Mutating a nanobody against a Paraburkholderia antitoxin protein

The target is an antitoxin Xre/MbcA/ParS-like toxin-binding domain-containing protein from Paraburkholderia, or one domain of it: MNDATIQTLVAVALTAQDGSGEQALRALADGCGLVAQVQTMVDESGNPAGFDASGWTCTWLMQSNPALGGQRPVGYLTTQDGRDRIANLLATAQSGAYG

The starting nanobody, numbered sequentially rather than by an antibody scheme, is: EVKLVESGGGLVQPGGSLRLSCAASGFNFNDNNMGWYRQTPGKQRDLVADITDFGTTNYGDSVKGRFTISRDNTKNTVYLQMNSLKPEDTAVYYCAARGVFHRDYAYWGQGTQVTVSS

A model of the two together, with the target as the first chain:
Amino acid sequence: MNDATIQTLVAVALTAQDGSGEQALRALADGCGLVAQVQTMVDESGNPAGFDASGWTCTWLMQSNPALGGQRPVGYLTTQDGRDRIANLLATAQSGAYG
Amino acid sequence: EVKLVESGGGLVQPGGSLRLSCAASGFNFNDNNMGWYRQTPGKQRDLVADITDFGTTNYGDSVKGRFTISRDNTKNTVYLQMNSLKPEDTAVYYCAARGVFHRDYAYWGQGTQVTVSS
Repeated sequence: MNDATIQTLVAVALTAQDGSGEQALRALADGCGLVAQVQTMVDESGNPAGFDASGWTCTWLMQSNPALGGQRPVGYLTTQDGRDRIANLLATAQSGAYG
Repeated sequence: EVKLVESGGGLVQPGGSLRLSCAASGFNFNDNNMGWYRQTPGKQRDLVADITDFGTTNYGDSVKGRFTISRDNTKNTVYLQMNSLKPEDTAVYYCAARGVFHRDYAYWGQGTQVTVSS
């Protein structure tokens, strides 16, 4: 997924009030590899059957996050540095549960 | 050190109300699902209510409509508002935490006794 496509999807996810925003958010979560990352973290943590990695990731991307000064993670996906920062932040959700 | 400290238990008449609090420390509260369980002597712990990191709630059938779970992430605290209490609600109530990616609740409080009697 190229940066121009990501920028378009981020804009749609942040501004749309209908199903196109939800579709854009799912495409971002999958295409940036974040759902796969969450699924790996779930598998490593002994997750109960039926964890919705896609749904959780989409909701997480839209939540104001204190580690980002109250900004939403989805807004950082438009640059490679932002994507790297979000992947690192996401990884702390697994380690934060133990310390 | 992970700590979960329940408070607010006590003796109450049927039809009364109580509010339980659970103060959490030693872990990233925002990345944990929180729950309330209850146990009577000789029985397994039963789910009363749980609440996800994002605020989605789930209730045991016997408490739906009477109990409300909530959380305040700024205070690292989870609450259980118990209304219309019945004698069968008498139990030790436990606060519990699990990481959002984990199956089992790994952290438990000491429990607080709730007694509902006429």

The site is largely helical, with hydrophobic target residues Val38, Met41, Val42, Trp56, Trp60 and Ala93 bordered by loops. All three nanobody binding loops, CDR1, CDR2 and CDR3, touch it. Structures and changes in binding are all computed here, not measured. Each variant is built on and compared with the current lead, initially the starting nanobody.

1. The mutations p.Val100Leu and p.Phe101His alter CDR3, where Val100 rests on target Trp56 and Phe101 nestles among target Val38, Met41, Val42, Phe51, Trp56, Ala93 and Gln94. The variant is inferior by the score and cannot be placed reliably on the target. Polar histidine probably suits this greasy pocket poorly.

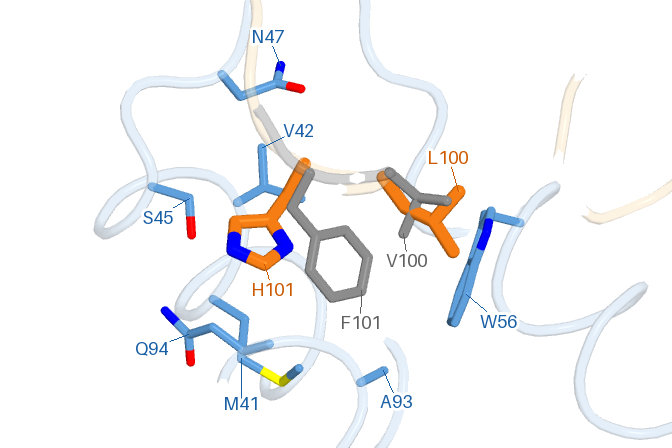
Mutations p.Phe101His and p.Val100Leu (old side chains gray, new orange), overlaid on the earlier pose near target Met41, Val42 and Trp56 (blue). The close-ups each come from a single predicted structure, whose polar contacts are dashed; the text counts only contacts that most of the models share.

2. Next, p.Phe54Asn replaces a CDR2 ring lying against target Trp56, Thr59, Trp60 and Gln63, while p.Phe101Trp enlarges the ring in the pocket. The pair is predicted to diminish binding, and its pose is uncertain. Asparagine may sacrifice aromatic packing, and tryptophan may be too bulky.

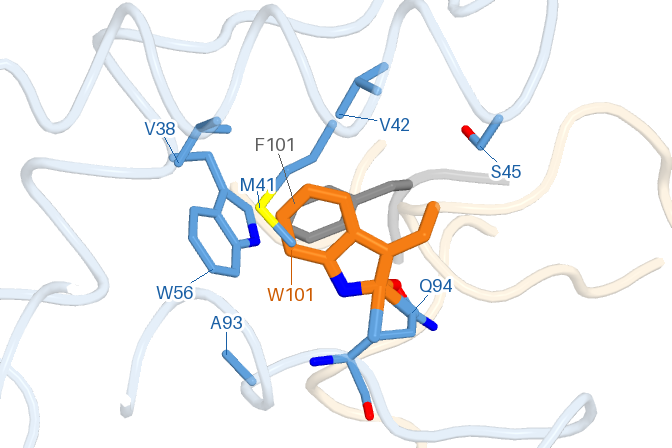
Mutation p.Phe101Trp beside target Val38, Met41, Val42 and Trp56.

3. The pocket residue changes through p.Phe101Thr, alongside p.Arg103Asp at a CDR3 position that grazes target Gly46, Asn47 and Pro48. The predicted effect is negative. No dependable contacts emerge, but threonine is plausibly too small for the pocket, and the charge reversal may also matter.

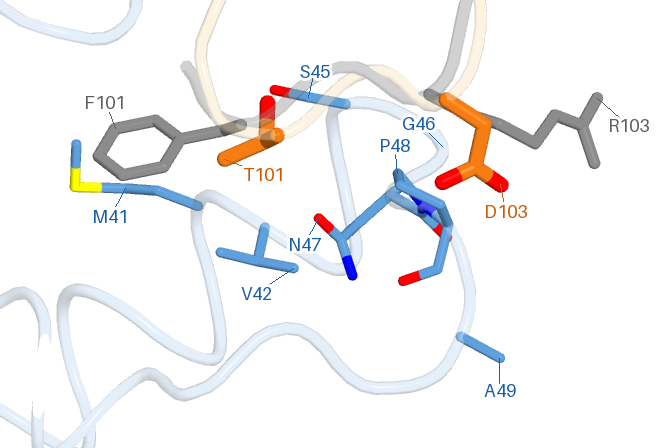
Mutations p.Phe101Thr and p.Arg103Asp, overlaid on the earlier pose near target Met41, Val42 and Asn47.

4. With p.Phe54Leu and p.Val100Leu, two binder residues that contact target Trp56 become leucine. This is predicted to destabilize the complex, leaving its geometry unresolved. Both positions remain hydrophobic, which suggests that shape or aromatic character counts too.

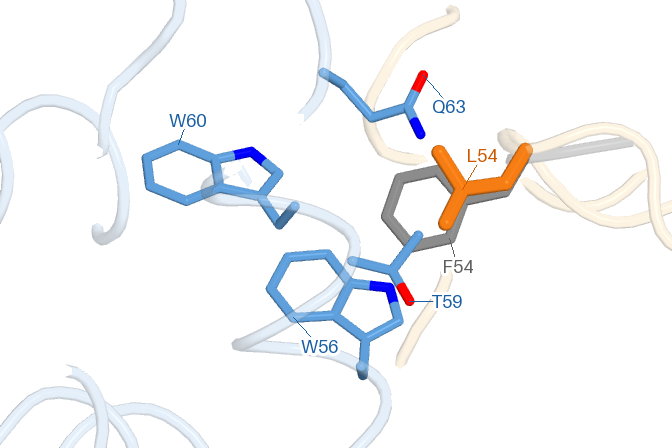
Mutation p.Phe54Leu, overlaid on the earlier pose near target Trp56, Thr59 and Trp60.

5. The mutations p.Arg103Pro and p.Tyr107Phe change peripheral CDR3 residues: Arg103 skims the target loop around Asn47, and Tyr107 brushes target Ala97 and Tyr98. By the score, the variant is inferior. Without a trustworthy pose, the cause is unclear, and the starting nanobody remains the current lead.

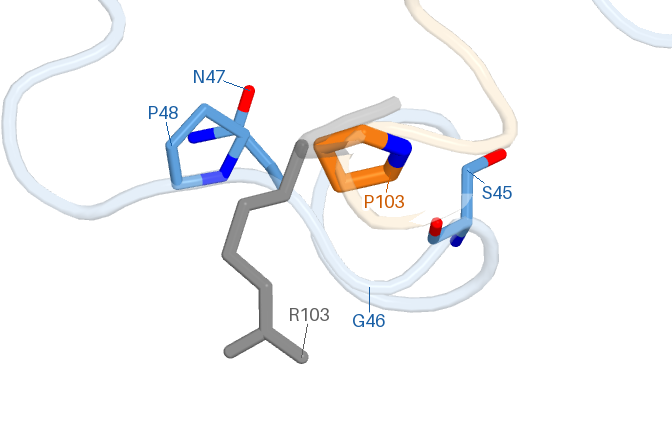
Mutation p.Arg103Pro, overlaid on the earlier pose near target Gly46, Asn47 and Pro48.

6. In CDR1, p.Asn28Gln lengthens a residue with no persistent contact, and p.Asn30Leu replaces one that just reaches target Pro66. The pair is predicted to boost binding and is carried forward. Gln28 makes a backbone-to-backbone hydrogen bond with target Gly96, and Leu30 sits against Pro66, whose nonpolar ring plausibly prefers leucine. Binder Phe27 and Tyr107 also settle on target Ala97, while binder Asn32 hydrogen-bonds to the Gly96 backbone.

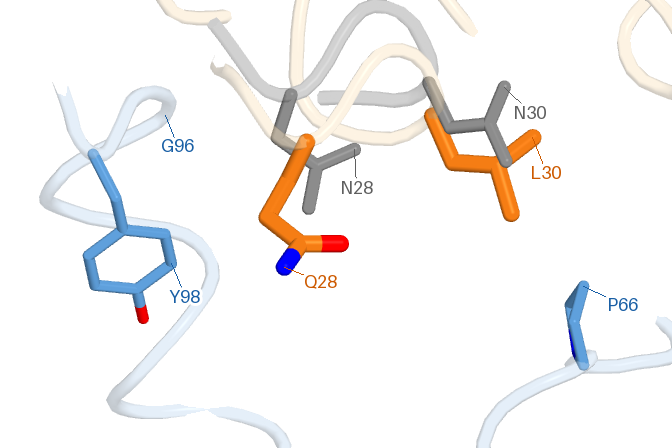
Mutations p.Asn28Gln and p.Asn30Leu with target Pro66, Gly96 and Tyr98.

7. This variant combines p.Asp31Phe, at a CDR1 residue touching target Ala93, with p.Tyr107Leu, at one resting on target Ala97. It is superior by the score and becomes the current lead. Phe31 reaches target Trp56, Trp60, Leu90 and Ala93, whereas Leu107 has no steady partner. The binder loses its Asn32 hydrogen bond and Phe101's contact with target Gln94. Exchanging a charge for a ring on this hydrophobic patch likely outweighs those losses, although neither mutation is tested alone.

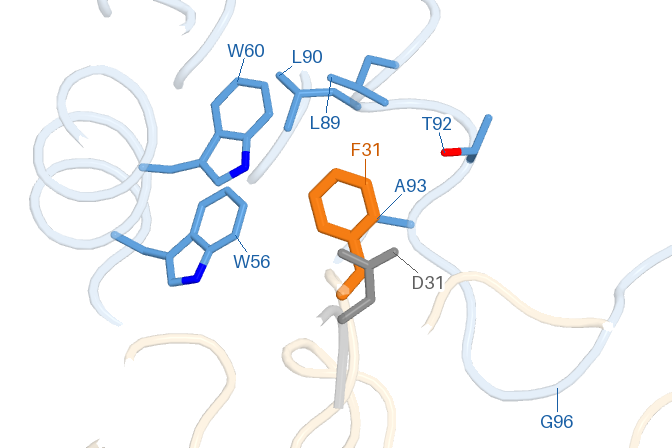
Mutation p.Asp31Phe with target Trp56, Trp60, Leu90 and Ala93.

8. Here p.Phe27Tyr, p.Leu30Phe and p.Phe101Met alter residues that meet target Gly96, Pro66 and the pocket around Val42, respectively. The predicted effect is strongly negative, with no reliable pose. Flexible methionine may fill the pocket less well than a flat ring, though the larger CDR1 residues could contribute.

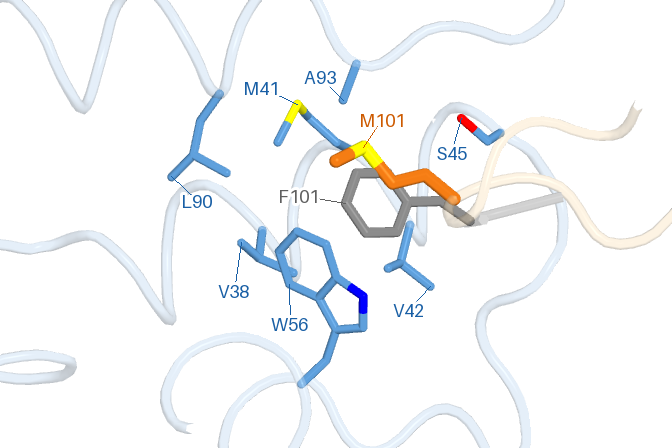
Mutation p.Phe101Met, overlaid on the earlier pose near target Val38, Met41, Val42 and Trp56.

9. The mutations p.Asn32Tyr in CDR1 and p.Thr52Ile in CDR2 change residues without lasting contacts, while p.Arg103Pro replaces one that grazes target Asn47. Together they are predicted to stabilize the complex, and all are kept. The pose shifts: Pro103 lies on target Gly46, Tyr32 brushes target Gly96, and Ile52 has no steady contact. Binder Gln28 gains a hydrogen bond to target Thr92, and binder His102 one to the target Gln94 backbone. Binder Leu30 leaves target Pro66 for Gln63, and binder Asp53 and Val100 lose their interactions with target Trp56. Since variant 5 also carries this proline, any benefit from stiffening CDR3 probably depends on context.

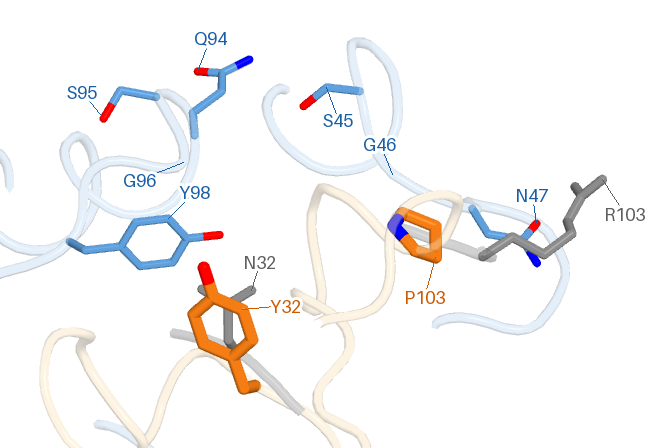
Mutations p.Arg103Pro and p.Asn32Tyr with target Gly46, Asn47 and Gly96.

10. Now p.Leu30Tyr replaces a residue lying against target Trp60, Gln63 and Asn65, and p.Val100Ile one touching target Phe51. Predicted binding diminishes sharply. The nanobody shifts, with Tyr30 only skimming target Trp56 and Trp60, and Ile100 meeting Trp56. The larger side chains may not fit the previous arrangement.

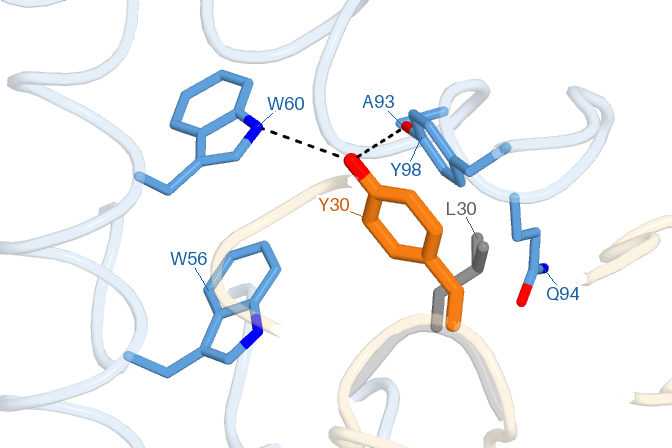
Mutation p.Leu30Tyr near target Trp56 and Trp60, with the old binder overlaid on the new pose.

11. The mutations p.Leu30Trp and p.Phe31Trp enlarge neighbours that both contact target Trp60, while p.Val100Gln changes the partner of target Phe51. The variant is far inferior by the score, and its placement is doubtful. Adjacent tryptophans may crowd the site, and polar glutamine may match Phe51 poorly.

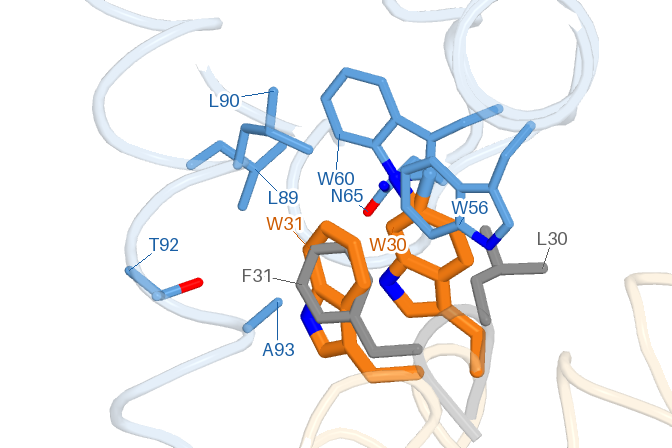
Mutations p.Phe31Trp and p.Leu30Trp with target Trp56, Trp60 and Asn65.

12. Next, p.Phe31His changes the ring on the target's tryptophan patch, and p.His102Asn replaces a CDR3 residue hydrogen-bonded to the backbone of target Ala93 and Gln94. The pair is predicted to destabilize the complex greatly. His31 hydrogen-bonds to target Trp60 but misses Leu90, and Asn102 only grazes target Ser45, Gly46 and Gln94. Binder Gln28 loses target Thr92, and binder Phe54 loses Trp60. The new bond apparently cannot repay the lost packing and backbone bonds.

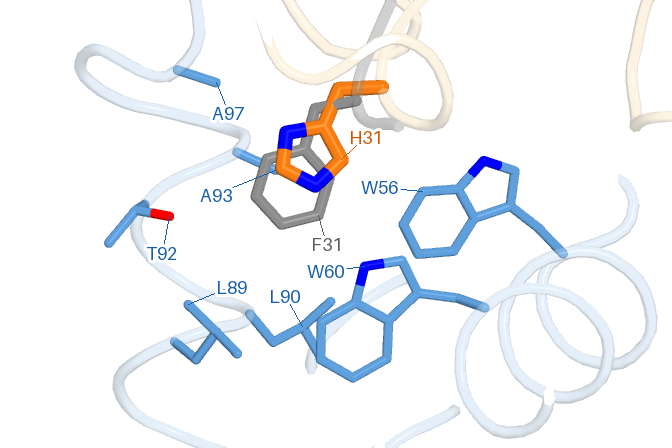
Mutation p.Phe31His with target Trp56, Trp60, Leu90 and Ala93.

13. Two reversions, p.Gln28Asn and p.Leu107Tyr, accompany p.Phe54Ile. Beforehand, Gln28 bonds to target Thr92, Leu107 has no steady partner, and Phe54 covers target Trp56, Thr59 and Trp60. The predicted effect is large and negative, and the new contacts are uncertain. Asparagine may fall short of Thr92, while isoleucine lacks a flat face for the tryptophans.

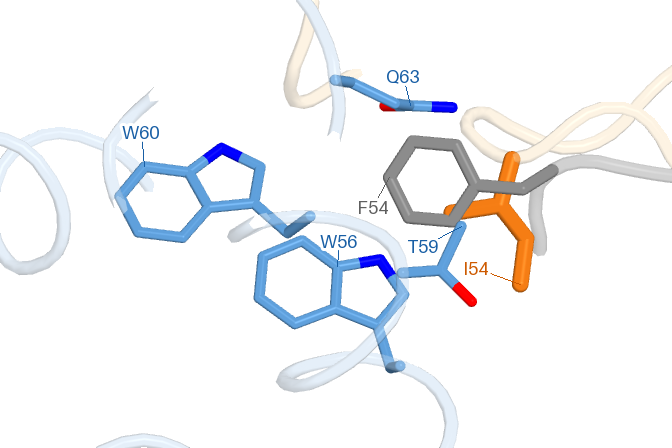
Mutation p.Phe54Ile with target Trp56, Thr59 and Trp60.

14. With p.Tyr32Arg and p.Phe54Tyr, a residue brushing target Gly96 gains a charge, and the ring on target Trp56, Thr59 and Trp60 gains a hydroxyl. This is predicted to diminish binding markedly, and no convincing pose results. Burying either polar group could be costly, but their effects cannot be separated.

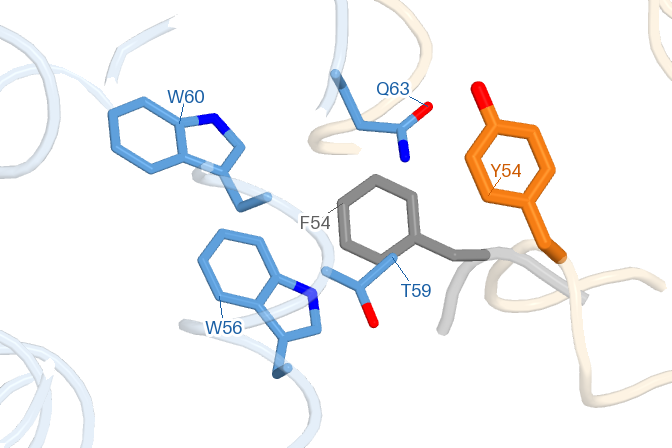
Mutation p.Phe54Tyr, overlaid on the earlier pose near target Trp56, Thr59 and Trp60.

15. This variant joins p.Phe31Tyr on the tryptophan patch, p.His102Pro at the residue bonding to target Ala93 and Gln94, and p.Leu107Lys at a position without steady contacts. By the score it is much inferior, with an unresolved pose. Proline cannot donate hydrogen bonds and may distort CDR3, while the tyrosine hydroxyl may suit the patch poorly.

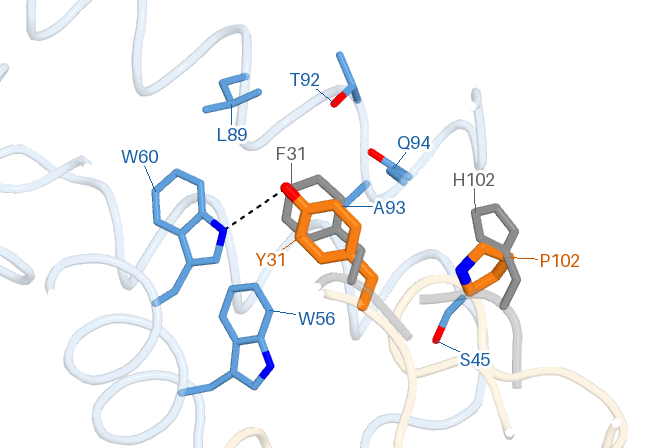
Mutations p.Phe31Tyr and p.His102Pro with target Trp60, Ala93 and Gln94.

16. In CDR1, p.Phe27Arg changes a residue now lacking a steady partner, and p.Leu30Ala trims one contacting target Trp60, Gln63 and Asn65. The predicted effect is negative. Arg27 rests on target Pro66 and hydrogen-bonds to its backbone, but Ala30 scarcely reaches target Trp56 and Trp60. Binder Gln28 trades its bond to target Thr92 for contact with Tyr98. These losses probably outweigh what arginine adds.

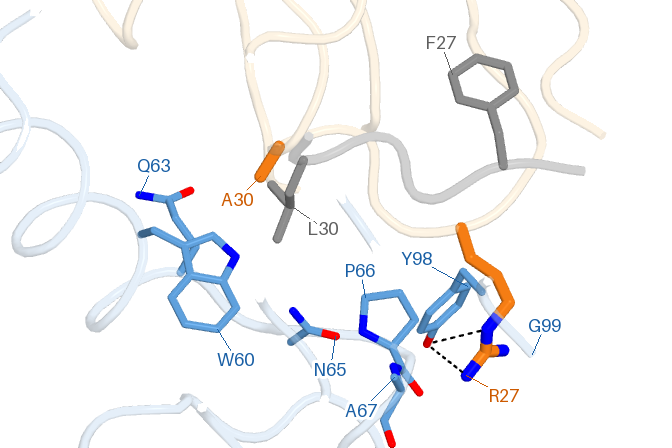
Mutations p.Leu30Ala and p.Phe27Arg with target Trp60, Gln63, Asn65 and Pro66.

17. The same unengaged residue changes through p.Phe27Ser, while p.Phe31Tyr modifies the ring touching target Trp56, Trp60, Leu90 and Ala93. The pair is predicted to destabilize the complex substantially. Ser27 meets target Pro66, and Tyr31 hydrogen-bonds to Trp60 but loses Leu90. Binder Gln28 also loses its bond to target Thr92. The resemblance to variant 12 suggests that polarity at position 31 disturbs the fit.

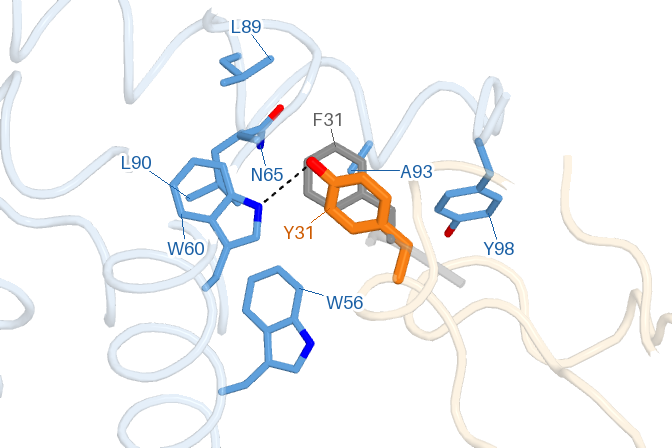
Mutation p.Phe31Tyr with target Trp56, Trp60, Leu90 and Ala93.

The best design is variant 9, far superior to the start by the score and with a confidently predicted interface. It carries p.Asn28Gln, p.Asn30Leu, p.Asp31Phe, p.Asn32Tyr, p.Thr52Ile, p.Arg103Pro and p.Tyr107Leu.

Its sequence is: EVKLVESGGGLVQPGGSLRLSCAASGFQFLFYNMGWYRQTPGKQRDLVADIIDFGTTNYGDSVKGRFTISRDNTKNTVYLQMNSLKPEDTAVYYCAARGVFHPDYALWGQGTQVTVSS

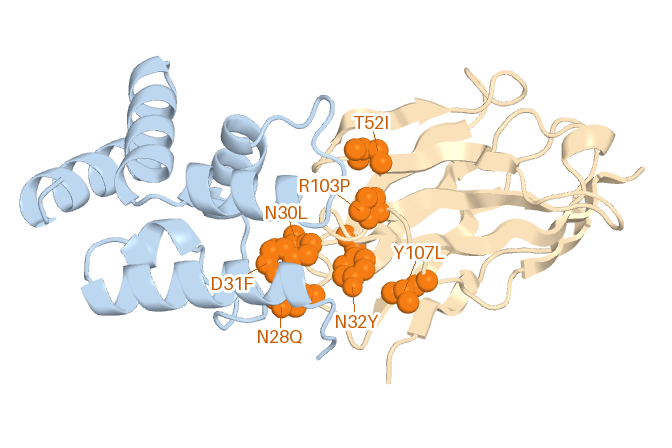
The final complex, with the target pale blue, the binder pale orange and side chains that differ from the start as orange spheres.

For this target, the predictions favor a phenylalanine from each binding loop around target Trp56. Binder Phe31 also covers target Trp60, Leu90 and Ala93; binder Phe54 meets target Thr59 and Trp60; and binder Phe101 fills the pocket lined by target Val38, Met41 and Val42. Modest aliphatic side chains flank them, with binder Leu30 on target Trp60 and binder Val100 on target Phe51.

At the rim, the favored design hydrogen-bonds through Gln28 to target Thr92, His102 to the backbone of target Ala93 and Gln94, and framework Asn73 to target Gln63, while its Pro103 rests on target Gly46. The predictions disfavor variants that shrink, enlarge or add polarity to the three rings, resize binder positions 30 and 100, or replace His102, even when a new hydrogen bond appears. Because every variant combines mutations, these preferences for individual positions remain inferences.